The target is the archaeal 30S ribosomal protein S17, a component of the small ribosomal subunit.

Target sequence: MLKMENIKTRGRTFKGIVVSDKAQRTVTVEWNRRVYVPKYERYQKKRSKVKAHNPEEIDAKEGDEVIIKECRPISKTKKFIVVEVIK

The binder is a helical minibinder of 73 residues.

Starting sequence: GERERIIMYLIYRIFDAINDFDDDEGIEAARGLIRLGAEDDFYEKLREYRKMNADYADEAREEFEWYLEEAAQ

The site on the target consists mostly of strands and loops. One patch includes V35, Y36, P38 and Y43. Another combines the aromatic F14, W31 and F80 with charged residues, among them R12, R33, E70 and R72. All structures and binding effects described here are computed, not measured.

## Variant 1

Binder D23 lies near the target's similarly charged E70. What does D to Q at position 23 do?

Result: Predicted binding is essentially unchanged, so the starting design remains the reference, the best design so far. Q23 rests against target K79, and any relief of repulsion seems to matter little here.

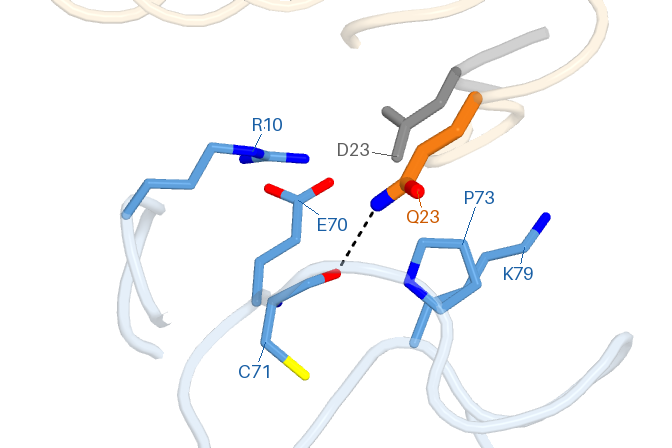
D to Q at position 23 (old side chain gray, new orange), with target E70, C71 and K79 in blue. These views use one predicted model apiece and draw its polar contacts as dashes; only those that persist from model to model count as bonds in the text.

## Variant 2

In the first helix, binder Y12 touches target K39, and binder F15 touches target P38. What follows from Y to D at position 12 with F to V at position 15?

Result: The pair is predicted to leave binding about the same, and the reference stays. V15 still reaches target P38, D12 has no lasting contact, and binder Y49 loses its hydrogen bond to P38's backbone. Both rings appear dispensable.

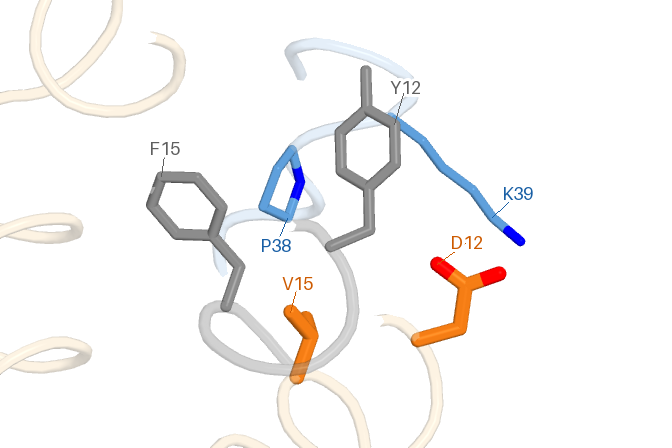
Y to D at position 12 and F to V at position 15, with target P38 and K39.

## Variant 3

Binder loop residue F21 nestles among target R12, F14, W31, R33 and F80, while binder Y12 touches target K39. How does Y to T at position 12 with F to D at position 21 fare?

Result: This variant is predicted to weaken binding, and no reliable bound arrangement emerges. Placing a carboxylate in an aromatic pocket is a plausible cause, though the substitutions are not separated.

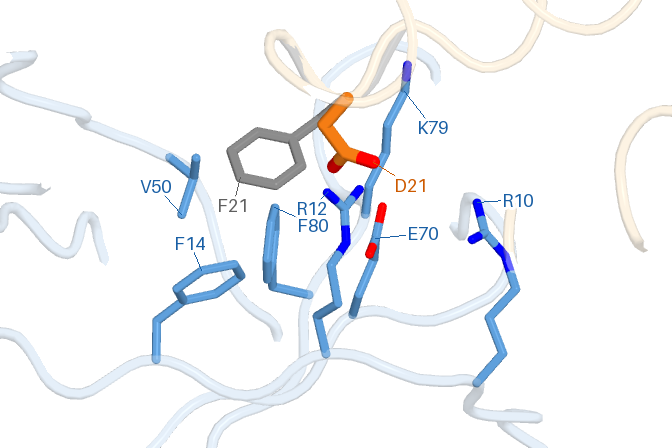
F to D at position 21, overlaid on the reference pose with target R12, F14 and F80.

## Variant 4

Binder Y49, in the third helix, touches target P38 and hydrogen-bonds to its backbone. What happens with Y to M at position 49 plus Y to D at position 12, beside target K39?

Result: The pair is predicted to strengthen binding and becomes the reference. M49 lies against target Y36 and Y43, making a backbone hydrogen bond to Y43. Binder D12 meets target P38, and binder F15 and K45 gain target Y36. Flexible methionine may let this patch settle differently.

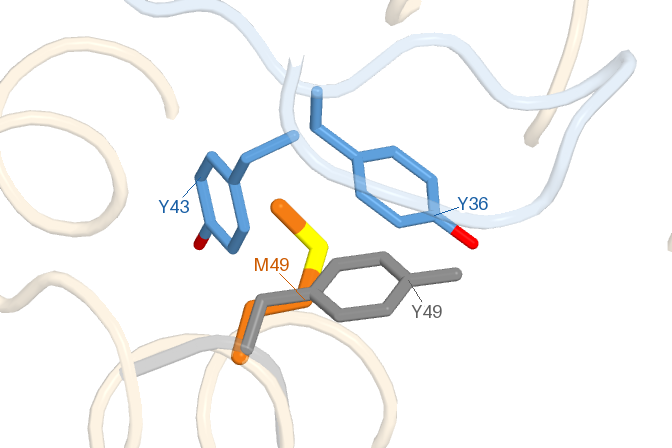
Y to M at position 49 beside target Y36 and Y43, with the old binder overlaid on the new pose.

## Variant 5

Binder N19, in the first helix, touches target V35 and forms backbone-mediated hydrogen bonds with target R33 and Y36. What does N to W at position 19 do?

Result: Weaker binding is predicted. W19 contacts target R33, V35 and K46 and keeps the Y36 bond, but both its R33 bond and binder F21's contact with R33 disappear. The bulky ring probably disturbs a close fit along the strand.

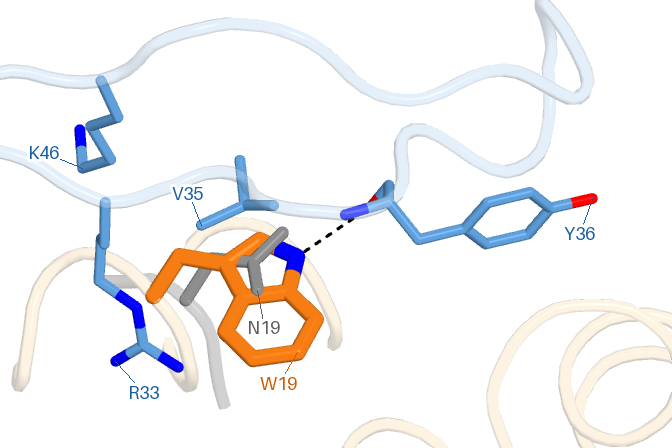
N to W at position 19, with target R33, V35, Y36 and K46.

## Variant 6

Binder M49 touches target Y36 and Y43, while binder E63, in the fourth helix, forms salt bridges with target R12 and R72. What about M to Y at position 49 with E to A at position 63?

Result: Together they are predicted to weaken binding. Y49 hydrogen-bonds to target Y36, but binder K45 loses that partner. A63 still touches target R12 without the salt bridges, and binder D23 loses its own to R72. Either substitution could be responsible.

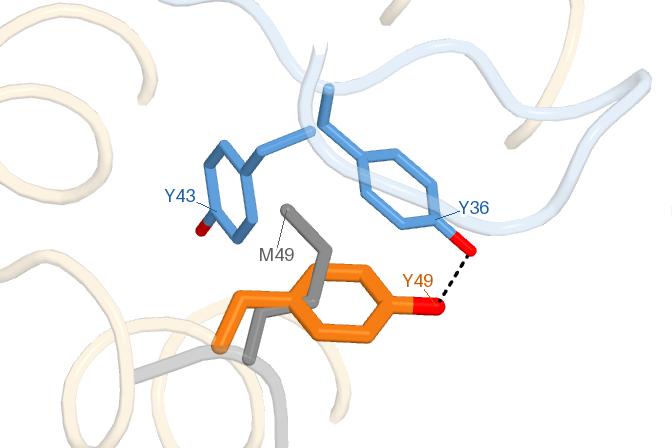
M to Y at position 49, with target Y36 and Y43.

## Variant 7

Binder Y56, in the fourth helix, lies against target V35, Y36 and Y43. How does Y to K at position 56 fare?

Result: It is predicted to weaken binding greatly, and the binder cannot be placed with confidence. Lysine likely cannot replace a broad ring against this largely nonpolar patch.

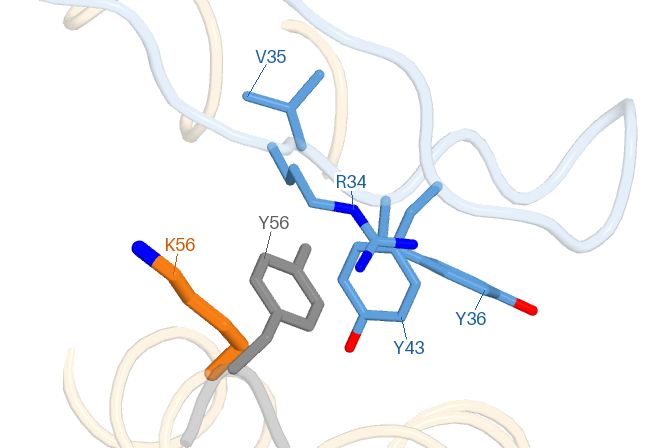
Y to K at position 56, with target V35, Y36 and Y43.

## Variant 8

Binder N19 hydrogen-bonds to target R33 and Y36, and binder E63 pairs with target R12 and R72. What follows from N to D at position 19 with E to D at position 63?

Result: Predicted binding weakens sharply, with no dependable pose. Aspartate lacks asparagine's hydrogen-bond donor and glutamate's reach, and either loss might matter.

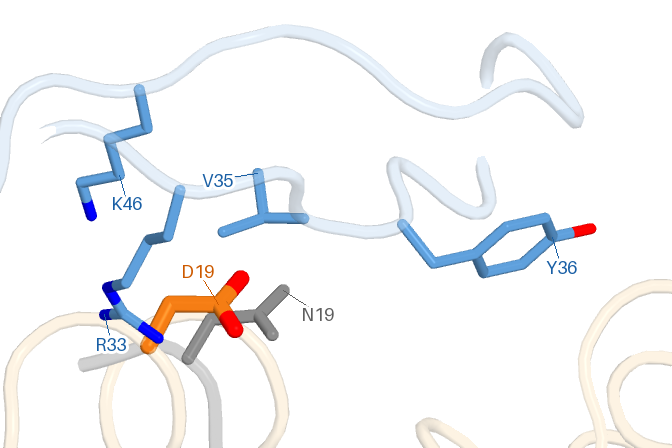
N to D at position 19, with target R33, V35 and Y36.

## Variant 9

Binder F15 now touches target Y36 and P38. What does F to V at position 15 do in this setting?

Result: The substitution is predicted to strengthen binding greatly and joins the reference. V15 touches the same two residues, so contacts alone do not explain the gain. This design differs from variant 2 only by M49, suggesting that the smaller valine suits the arrangement adopted with methionine.

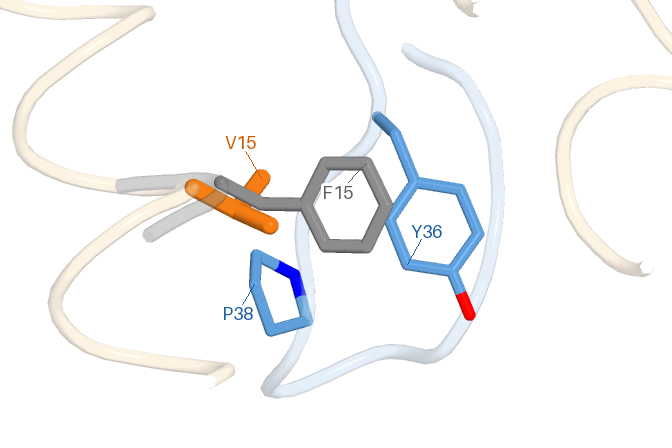
F to V at position 15, with target Y36 and P38.

## Variant 10

Binder D16 touches target P38, and binder N19 bonds to target R33 and Y36. What happens with D to Y at position 16 and N to M at position 19?

Result: Much weaker binding is predicted, and the pose is uncertain. Methionine cannot reproduce the amide's hydrogen bonding, although crowding by tyrosine could also contribute.

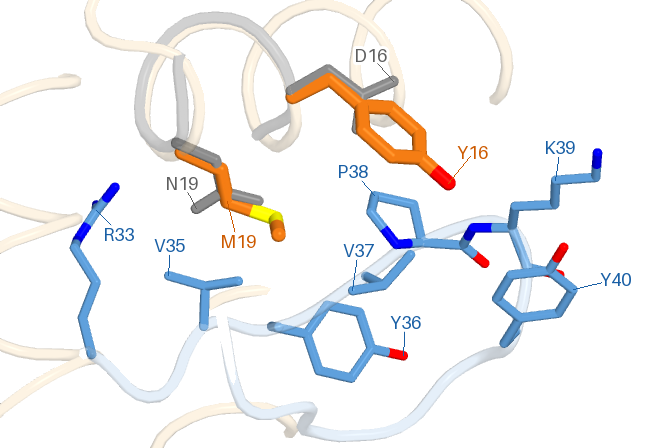
D to Y at position 16 and N to M at position 19, overlaid on the reference pose with target R33, Y36 and P38.

## Variant 11

Binder I18 makes a backbone hydrogen bond to target R12, and binder loop residue N53 touches target Y43. What about I to R at position 18 with N to M at position 53?

Result: The pair is predicted to weaken binding severely. Both contacts persist, but R18 brings positive charge beside target R12, which loses its salt bridge to binder E59. Repulsion is a likely cause, though M53 may share responsibility.

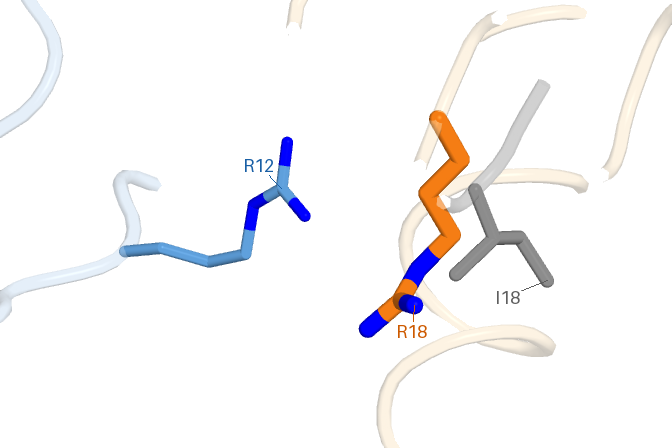
I to R at position 18, with target R12.

## Variant 12

Binder E63 pairs with target R12 and R72 but also sits near the target's acidic E70. What does E to I at position 63 do?

Result: It is predicted to weaken binding. I63 stays against target R12, but its salt bridges vanish, as does the one from binder D23 to target R72. These losses apparently outweigh any reduced repulsion.

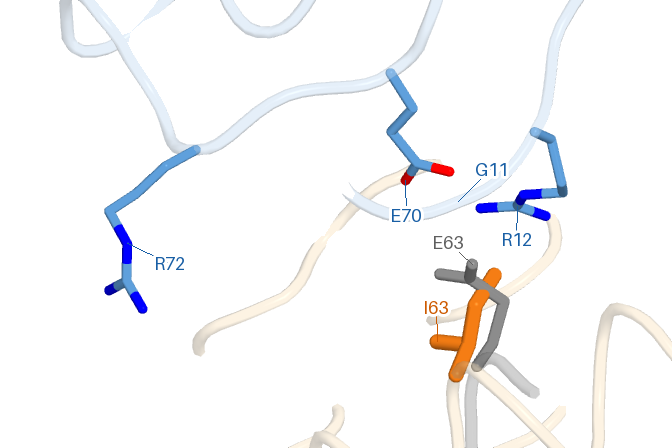
E to I at position 63, with target G11, R12, E70 and R72.

## Variant 13

Binder D23 and E63 both pair with target R72 and lie near target E70. How does D to Q at position 23 with E to I at position 63 fare?

Result: This combination is predicted to strengthen binding and becomes the reference. Q23 hydrogen-bonds to the backbone of target C71, I63 touches target G11 and R12, and binder W66 gains target G11, E70 and C71. Neither substitution helps alone in variants 1 and 12, so removing both charges may be what permits closer packing.

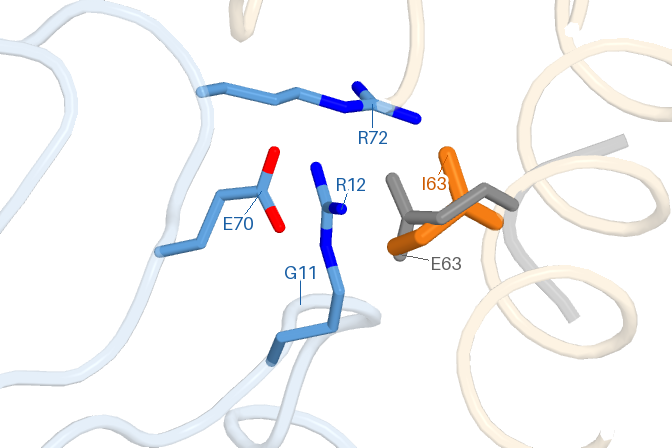
E to I at position 63, with target G11, R12, E70 and R72.

## Variant 14

Binder D12 touches target P38, while binder M49 engages target Y36 and Y43. What follows from D to A at position 12 with M to F at position 49?

Result: Binding is predicted to weaken greatly, and no trustworthy pose is found. A rigid ring may fit poorly at position 49, consistent with variant 6, but alanine's contribution is unknown.

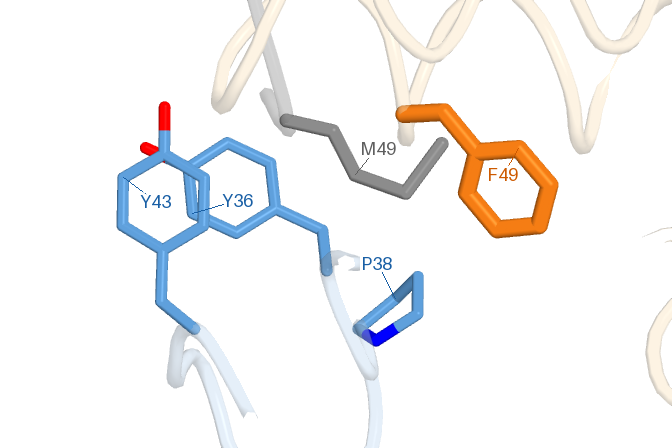
M to F at position 49, with target Y36, P38 and Y43.

## Variant 15

Binder N19 bonds to target R33 and Y36, and binder I63 touches target G11 and R12. What happens with N to H at position 19 and I to L at position 63?

Result: These are predicted to weaken binding sharply, leaving the binder's placement unresolved. Histidine may miss asparagine's hydrogen-bond geometry, though leucine's different branching could also matter.

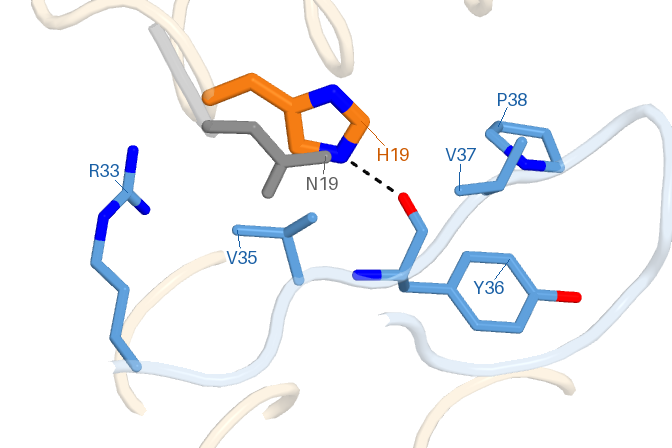
N to H at position 19, with target R33, V35 and Y36.

## Variant 16

Binder F21 fills the aromatic pocket and makes a backbone hydrogen bond to target K79, while binder N53 touches target Y43. What about F to Y at position 21 with N to L at position 53?

Result: Far weaker binding is predicted. Y21 gains hydrogen bonds to target R33 and S48 but loses the K79 bond, while L53 keeps its contact. Accommodating the hydroxyl may cost more than its bonds repay, though neither substitution is tested alone.

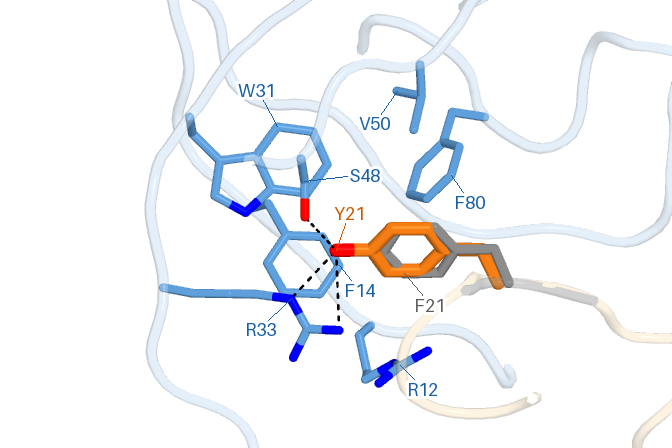
F to Y at position 21, with target F14, W31, R33, S48 and F80.

## Variant 17

Binder E59, in the fourth helix, rests against target R12. What does E to W at position 59 do?

Result: It is predicted to weaken binding greatly, with no convincing pose. Tryptophan may be too bulky here, and it removes a negative charge beside the arginine.

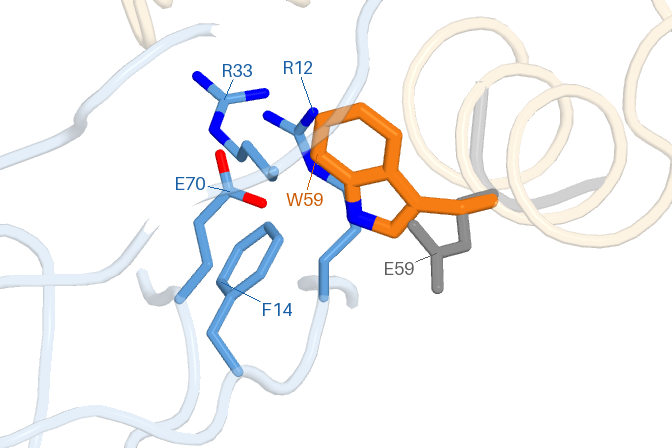
E to W at position 59, overlaid on the reference pose with target R12, F14 and R33.

## What the target wants

Variant 13 is the best design overall, with far stronger predicted binding than the start and a confidently modelled interface. It carries D12, V15, Q23, M49 and I63.

Final sequence: GERERIIMYLIDRIVDAINDFDQDEGIEAARGLIRLGAEDDFYEKLREMRKMNADYADEAREIFEWYLEEAAQ

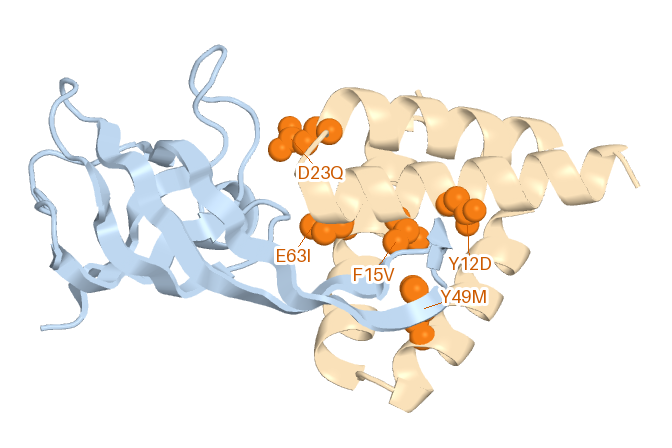
The final complex, with the target pale blue, the binder pale orange and side chains that differ from the start as orange spheres.

The predictions favor a binder with phenylalanine at position 21 in the aromatic pocket and asparagine at 19 bonding along the target strand. Around target Y36, they favor an aromatic Y56 and a flexible M49 paired with a small V15. Near target E70, they favor neutral Q23 and nonpolar I63 together, while the binder keeps acidic E59 beside target R12. Binder D20, E69 and E70 add salt bridges to target K46, R10 and R72, respectively.

The predictions argue against tryptophan at binder positions 19 and 59, lysine at 56, and isoleucine at 63 while D23 remains. Less certainly, because the evidence comes from paired substitutions, they also disfavor other replacements for N19, polar groups at 21, rings at 49 and positive charge beside target R12.